Scientist: The target is a CBM6 domain-containing protein from Pseudomonas: MSQPSSTANLLLNGDFTEEGQHWTPNSPEKARYEDGYCVLQAPGLITQDVTIASEGKFRFSVKMKTERGSACTAQVLLHPSWEMRRLDIGGGTPWSAHFVDFNVPAGTNKVSIKLEANDGPFDTYGSYFDDVKLEQR

The starting nanobody, numbered sequentially, is: EVQLQASGGGLVQPGGSLRLSCAASGITSDYINSSWYRQAPGKQREVVATIIVSGITLYQDSVEGRFTISRDMAKNTVYLQMNSLKPEDTAVYFCNAKDTGPTNERYWGQGTQVTVSS

Backbone model:
Amino acid sequence: MSQPSSTANLLLNGDFTEEGQHWTPNSPEKARYEDGYCVLQAPGLITQDVTIASEGKFRFSVKMKTERGSACTAQVLLHPSWEMRRLDIGGGTPWSAHFVDFNVPAGTNKVSIKLEANDGPFDTYGSYFDDVKLEQR
Amino acid sequence: EVQLQASGGGLVQPGGSLRLSCAASGITSDYINSSWYRQAPGKQREVVATIIVSGITLYQDSVEGRFTISRDMAKNTVYLQMNSLKPEDTAVYFCNAKDTGPTNERYWGQGTQVTVSS
């Protein structure tokens, strides 16, 4: 048996195979879960909090897609420092993988992952998320 | 306190141009998305253009190619350049700033009237 991997995903249901389980929406009517991905319409926002037990290097990654009339942000917010890392796309961007590497300093006790459909010209255009991961490296 | 002041509206003939400005004060966040909205009489307020933190711009289909949103970071000012104006562009235009950081606070400016009429 191999050692536990430091690449284990700390997020639950990041692939949305359990619909919206473990994700808290601000506006439930703006979030849909289809075929193993999440679609948000502006100003939709979903959040998952993760308790952090160790400091070190982490990677936040996500697959994202936007329709031409939308833009979205995936971000990591560290508590209690409020440091954040952001990944933005918009303007009819096809499915693509994005990541950011960052250091979690000592004293951090929680990370919030926020997925947001930013204000755009129409609430009929969607922002799409899949394969959301938070991994210690 | 965050305050937004929209200006630059007026009366213009079809085919004309106007430039709207939205000057912001009191903003302490680096994570501001800015939008222009408009509201015609008897209609709901709608988003016309947005510029997000990263600089990505979005436009309502009816104005794409005619309107350009931009910002001047040094002046804390967002602009809407409106070209090839049509009567259906007549509305009160409002600017909006949304702090997409920890607070998710939204701020509105007072409106500026744009009237496109011969």

Colleague: Every structure and binding effect here is computed rather than measured.

Scientist: The binder's CDR3 Arg106 forms a salt bridge with target Asp119. What happens to binding with Arg106Leu?

Colleague: It probably deteriorates, so the starting design remains the incumbent. Leucine finds no lasting contact, and binder Tyr37 also loses its hydrogen bond to Asp119. That carboxylate apparently needs polar partners.

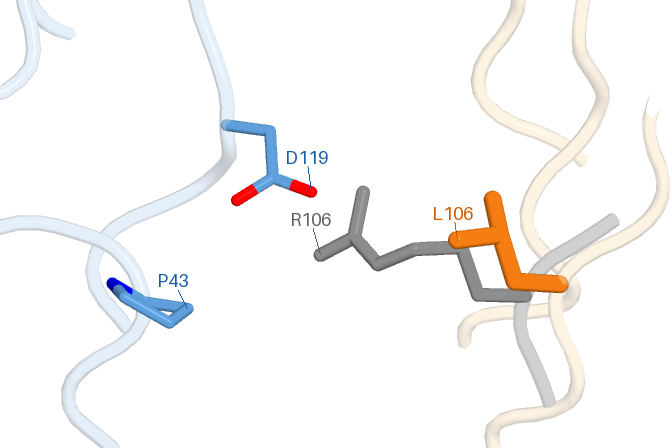
Arg106Leu near target Pro43 and Asp119, with the old side chain gray, the new one orange and target residues blue. Each close-up shows one of several predicted models, with close polar atoms joined by dashes; the text follows the consensus of the predictions, so the two can differ.

Scientist: Next is Tyr31Asp/Ser54Gly/Pro102Ile/Glu105Pro. On the target, Tyr31 touches Met84 and Arg86, Ser54 touches Asp88, and Pro102 touches Leu77, Trp82 and Met84. Glu105 has no regular partner. Is this variant predicted to bind better?

Colleague: No, far worse. Asp31 keeps only Met84, Ile102 loses Met84, and Gly54 and Pro105 hold nothing. Thinner packing may outweigh a new hydrogen bond from binder Asn104 to target Lys114.

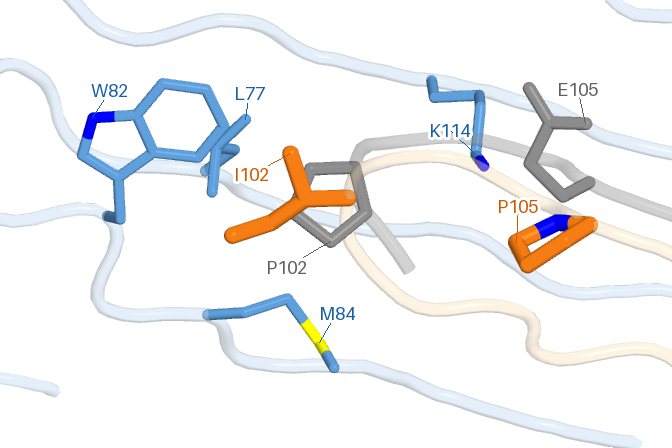
Pro102Ile and Glu105Pro with target Leu77, Trp82, Met84 and Lys114.

Scientist: CDR1's Tyr31 lies against target Met84 and Arg86. Any benefit from Tyr31Asn alone?

Colleague: Yes, a predicted benefit, making this the incumbent. Asn31 touches only Met84, while the binder loses its Tyr37 bond to Asp119 and its Pro102 contact with Met84. The contacts don't explain the gain.

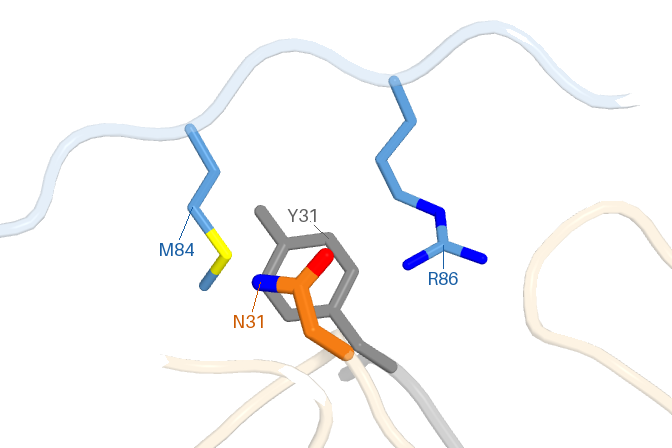
Tyr31Asn beside target Met84 and Arg86.

Scientist: CDR3's Lys98 pairs with target Glu116. What does Lys98Arg do to binding?

Colleague: It probably stays level, so Lys98 remains. Arginine bridges to both Glu116 and Asp119, but either positive side chain seems adequate for this acidic patch.

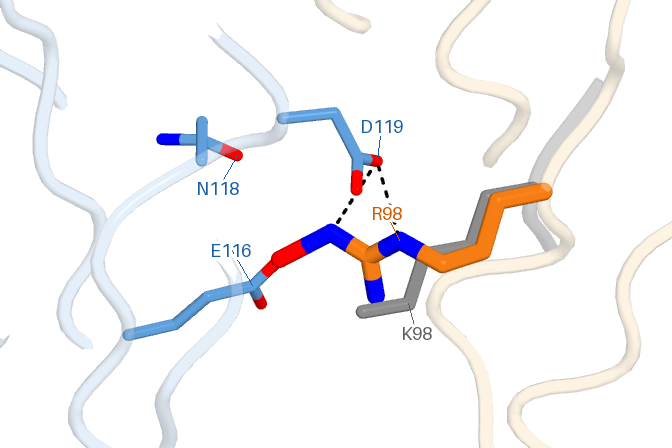
Lys98Arg with target Glu116, Asn118 and Asp119.

Scientist: Now Asn33Leu/Ser35Gly/Ile52Leu/Leu58Tyr. Asn33 hydrogen-bonds to target Asn118, Ser35 grazes Asp119, Ile52 meets Asp88 and Asn118, and Leu58 covers Gly69, Ser70 and Ala71. Is this a better binder?

Colleague: No, it's predicted to be much worse, with no reliable placement on the target. Losing a polar partner and reshaping close packing could both matter, but I can't separate them.

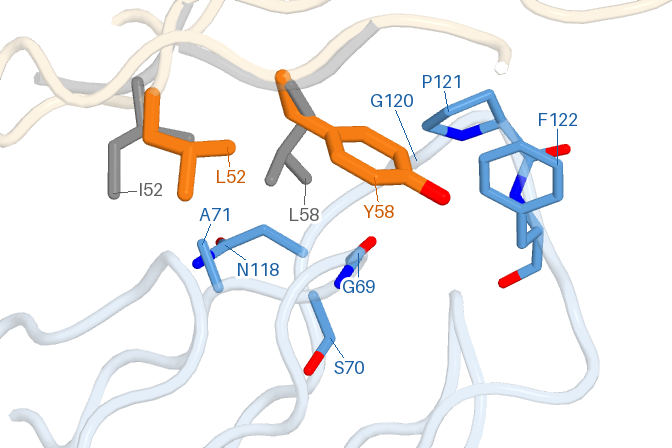
Leu58Tyr and Ile52Leu laid onto the incumbent's pose, near target Gly69, Ser70, Ala71 and Asn118.

Scientist: Asn31 touches target Met84, Ser54 touches Asp88, and both Asn104 and Gly101's backbone hydrogen-bond to Lys114. Any benefit from Asn31Thr/Ser54Asp/Gly101Leu/Asn104Asp?

Colleague: None, it's a large predicted liability. Thr31 and Leu101 only brush the target. Asp54 sits near target Asp88 and Asp104 near Glu116, so charge repulsion is a plausible contributor.

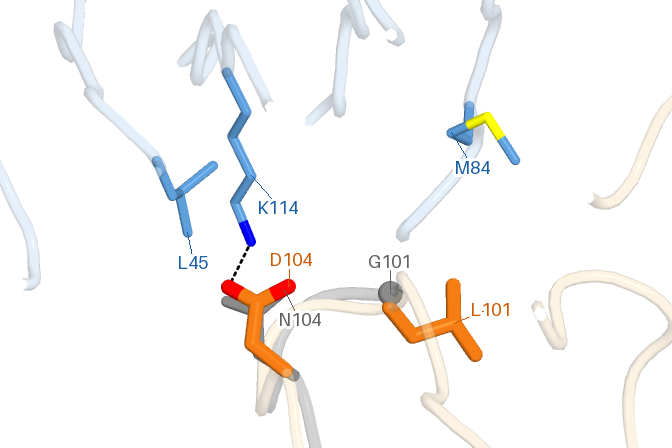
Gly101Leu and Asn104Asp with target Leu45, Met84 and Lys114.

Scientist: Thr50 hydrogen-bonds to target Asp119's backbone, Ile52 meets Asp88 and Asn118, Leu58 covers Gly69 through Ala71, and Lys98 pairs with Glu116. What happens with Thr50Asn/Ile52Asp/Leu58Tyr/Lys98Gln?

Colleague: Binding probably deteriorates sharply, and no trustworthy arrangement emerges. Removing a positive charge and adding a negative one may suit this acidic surface poorly, though the individual effects are unknown.

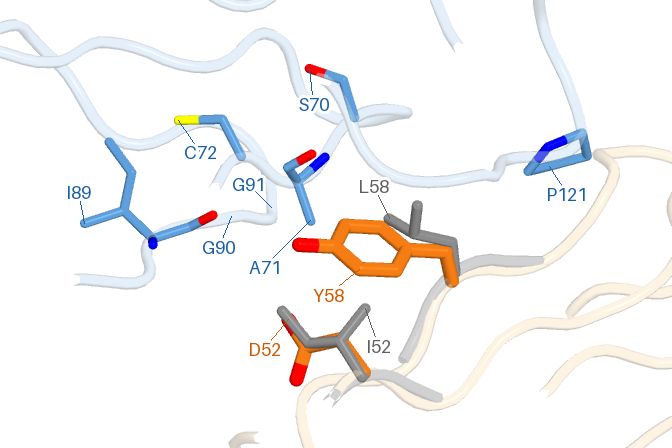
Leu58Tyr and Ile52Asp laid onto the incumbent's pose, near target Ser70, Ala71, Ile89 and Gly90.

Scientist: CDR3's Pro102 rests on target Leu77 and Trp82. Is Pro102Ser predicted to be better?

Colleague: No, worse. Serine keeps only Trp82, and binder Thr100 loses its backbone bond to Lys114. A small polar residue probably covers this hydrophobic patch less well.

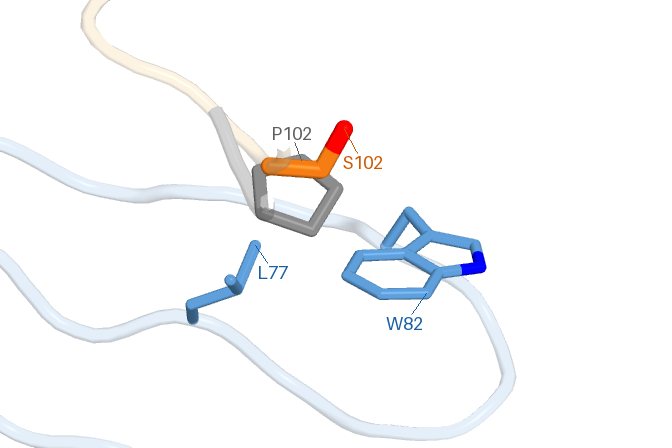
Pro102Ser beside target Leu77 and Trp82.

Scientist: Thr100 hydrogen-bonds to target Arg86 and, through its backbone, to Gln75 and Lys114. Asn104 also bonds to Lys114. Any benefit from Thr100Glu/Asn104Gln?

Colleague: Yes, a predicted benefit, and both enter the incumbent. Glu100 keeps the Gln75 bond and forms a salt bridge with Arg86, Gln104 reaches target Leu45, and binder Tyr37 regains Asp119. Together these may offset the lost Lys114 bonds and Glu100's proximity to the negative Glu116.

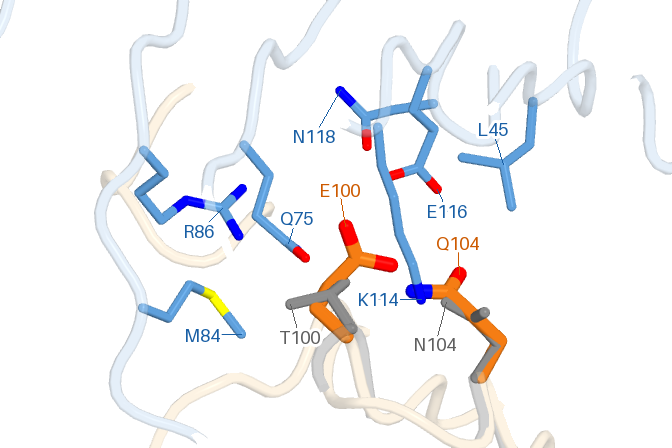
Thr100Glu and Asn104Gln with target Leu45, Gln75, Arg86, Lys114 and Glu116.

Scientist: CDR2's Ile56 lies along target Asp88, Ile89 and Gly90. What does Ile56Pro do?

Colleague: Binding probably deteriorates greatly. Proline leaves that strand, the binder's Asn33 loses Asn118, and Glu100 loses Arg86. Its short, rigid ring may both remove packing and shift the binder.

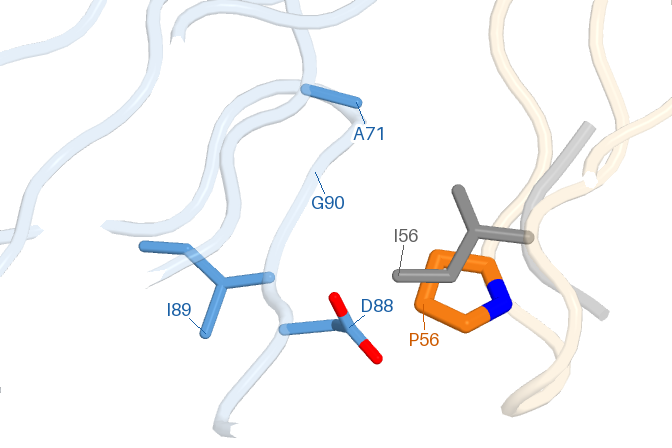
Ile56Pro with target Ala71, Asp88, Ile89 and Gly90.

Scientist: Consider Glu100Thr/Pro102Tyr/Thr103Asn/Gln104Asn. Glu100 holds target Gln75 and Arg86, Pro102 meets Leu77 and Trp82, Thr103 has no regular partner, and Gln104 touches Leu45. Is it better?

Colleague: No, predicted worse. The Arg86 salt bridge becomes a hydrogen bond, Tyr102 keeps only Trp82, Asn103 holds nothing, and Asn104 merely grazes the target. Undoing the earlier helpful pair probably contributes.

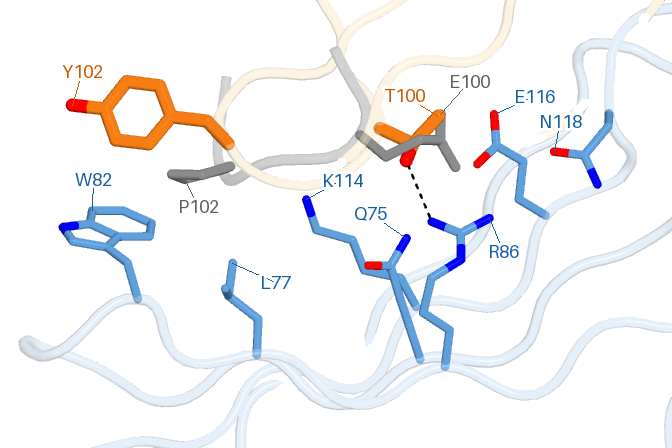
Glu100Thr and Pro102Tyr with target Gln75, Leu77, Trp82 and Arg86.

Scientist: Asn31 touches target Met84, and Ser35 skims Asp119. Any benefit from Asn31Ser/Ser35Tyr?

Colleague: None, it's a substantial predicted liability. Ser31 keeps Met84 and Tyr35 presses against Asp119. The binder's Thr50 loses packing there, Gln104 leaves Leu45, and Glu100 trades Arg86 for Lys114. The bulky tyrosine may be displacing its neighbors.

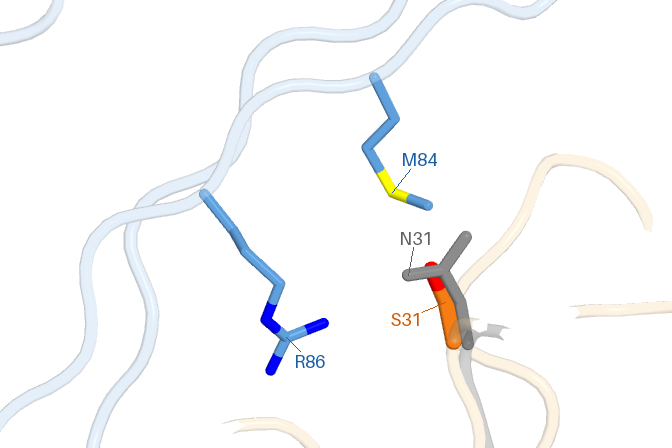
Asn31Ser beside target Met84 and Arg86.

Scientist: Asn33 bonds to target Asn118, while Gly101 lightly touches Met84 and Lys114. What happens with Asn33Asp/Gly101Tyr?

Colleague: Binding probably deteriorates markedly. Asp33 keeps Asn118 and pairs with target Arg86, and Tyr101 covers Leu77 and Trp82. However, binder Glu100 loses Gln75 and Arg86, and Pro102 loses Leu77. The new residues may compete with established contacts.

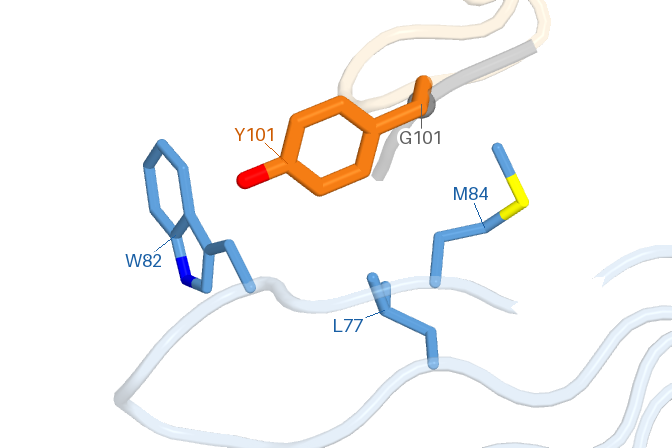
Gly101Tyr with target Leu77, Trp82 and Met84.

Scientist: With Asn33 bonded to target Asn118 and Ser54 against Asp88, is Asn33Lys/Ser54Gln a better binder?

Colleague: No, it's predicted to be far worse, and the complex has no dependable geometry. Lysine might be repelled by target Arg86, or the longer side chains might not fit.

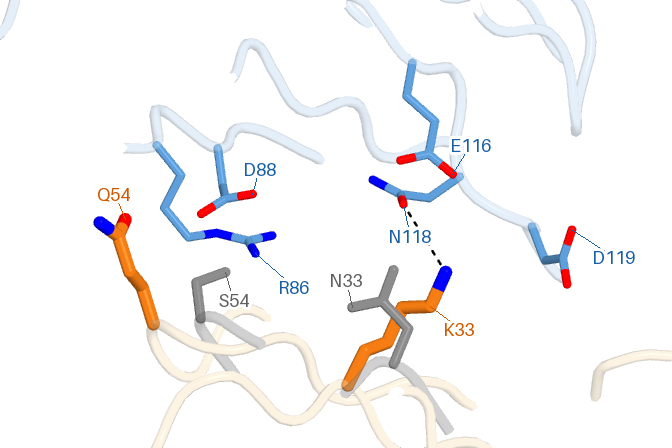
Asn33Lys and Ser54Gln with target Arg86, Asp88 and Asn118.

Scientist: Asn33 bonds to target Asn118, Leu58 covers Gly69 through Ala71 and Pro121, Gly101 brushes Met84 and Lys114, and Pro102 meets Leu77 and Trp82. Any benefit from Asn33Asp/Leu58Ile/Gly101Tyr/Pro102Ile?

Colleague: Yes, a predicted benefit, and all four are kept. Asp33 holds Asn118 and pairs with Arg86, which Glu100 releases. Ile58 retains Gly69 through Ala71, Tyr101 covers Leu77 and Met84, and Ile102 touches Leu77. The binder also gains bonds from Asn31 to Arg86, Asp61 to Tyr125, and Lys98 to Asp119.

Asn33Asp/Gly101Tyr alone fares badly, so one or both isoleucines make the difference. Perhaps replacing the rigid proline lets Tyr101 settle.

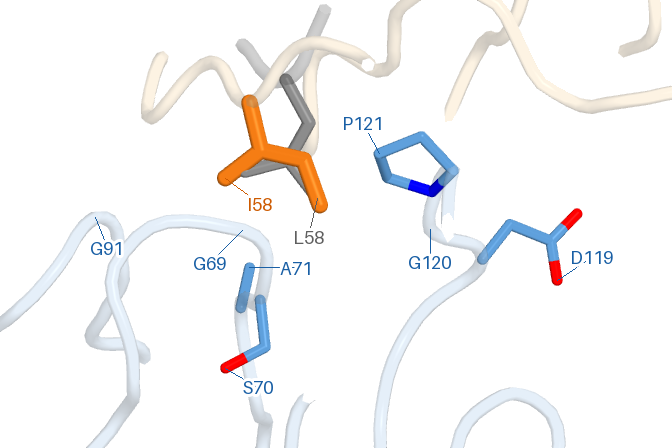
Leu58Ile with target Gly69, Ser70, Ala71 and Pro121.

Scientist: Which design is best overall?

Colleague: That one, predicted to bind far better than the start, with a confidently modelled interface: EVQLQASGGGLVQPGGSLRLSCAASGITSDNIDSSWYRQAPGKQREVVATIIVSGITIYQDSVEGRFTISRDMAKNTVYLQMNSLKPEDTAVYFCNAKDEYITQERYWGQGTQVTVSS

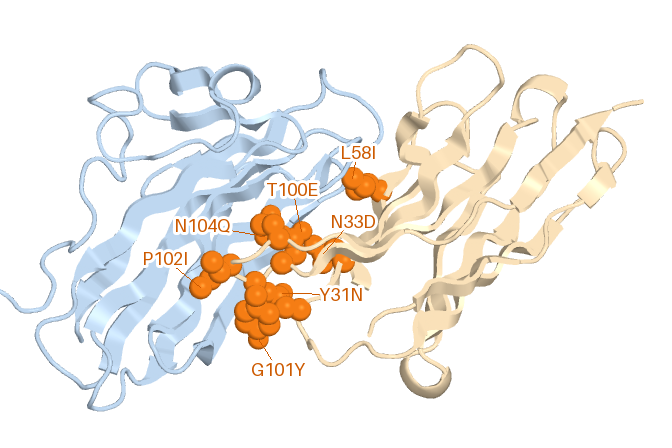
The whole final complex, with the target pale blue, the binder pale orange and side chains that differ from the start as orange spheres.

Scientist: What does this target want from a binder?

Colleague: The predictions favor positive side chains at binder positions 98 and 106, facing target Glu116 and Asp119, with Tyr37 and Thr50 also hydrogen-bonding to Asp119. The target's positive residues take carboxylates: Arg68 pairs with Asp61 and Glu64, Arg86 with Asp33, and Lys114, in the best design, with Glu100.

They also favor asparagine over tyrosine at 31, Ile56 along the Asp88 to Gly90 strand, and aliphatic residues at 52 and 58. Hydrophobic residues at 101 and 102 cover target Leu77 and Met84, but Asp33 and Tyr101 succeed only alongside Ile58 and Ile102.

They disfavor Leu106, Pro56 and Ser102. Less certainly, since these come from combined substitutions, they argue against bulk at 35, lysine at 33, tyrosine at 58, and aspartate at 52, 54 or 104, near the target's own acidic residues.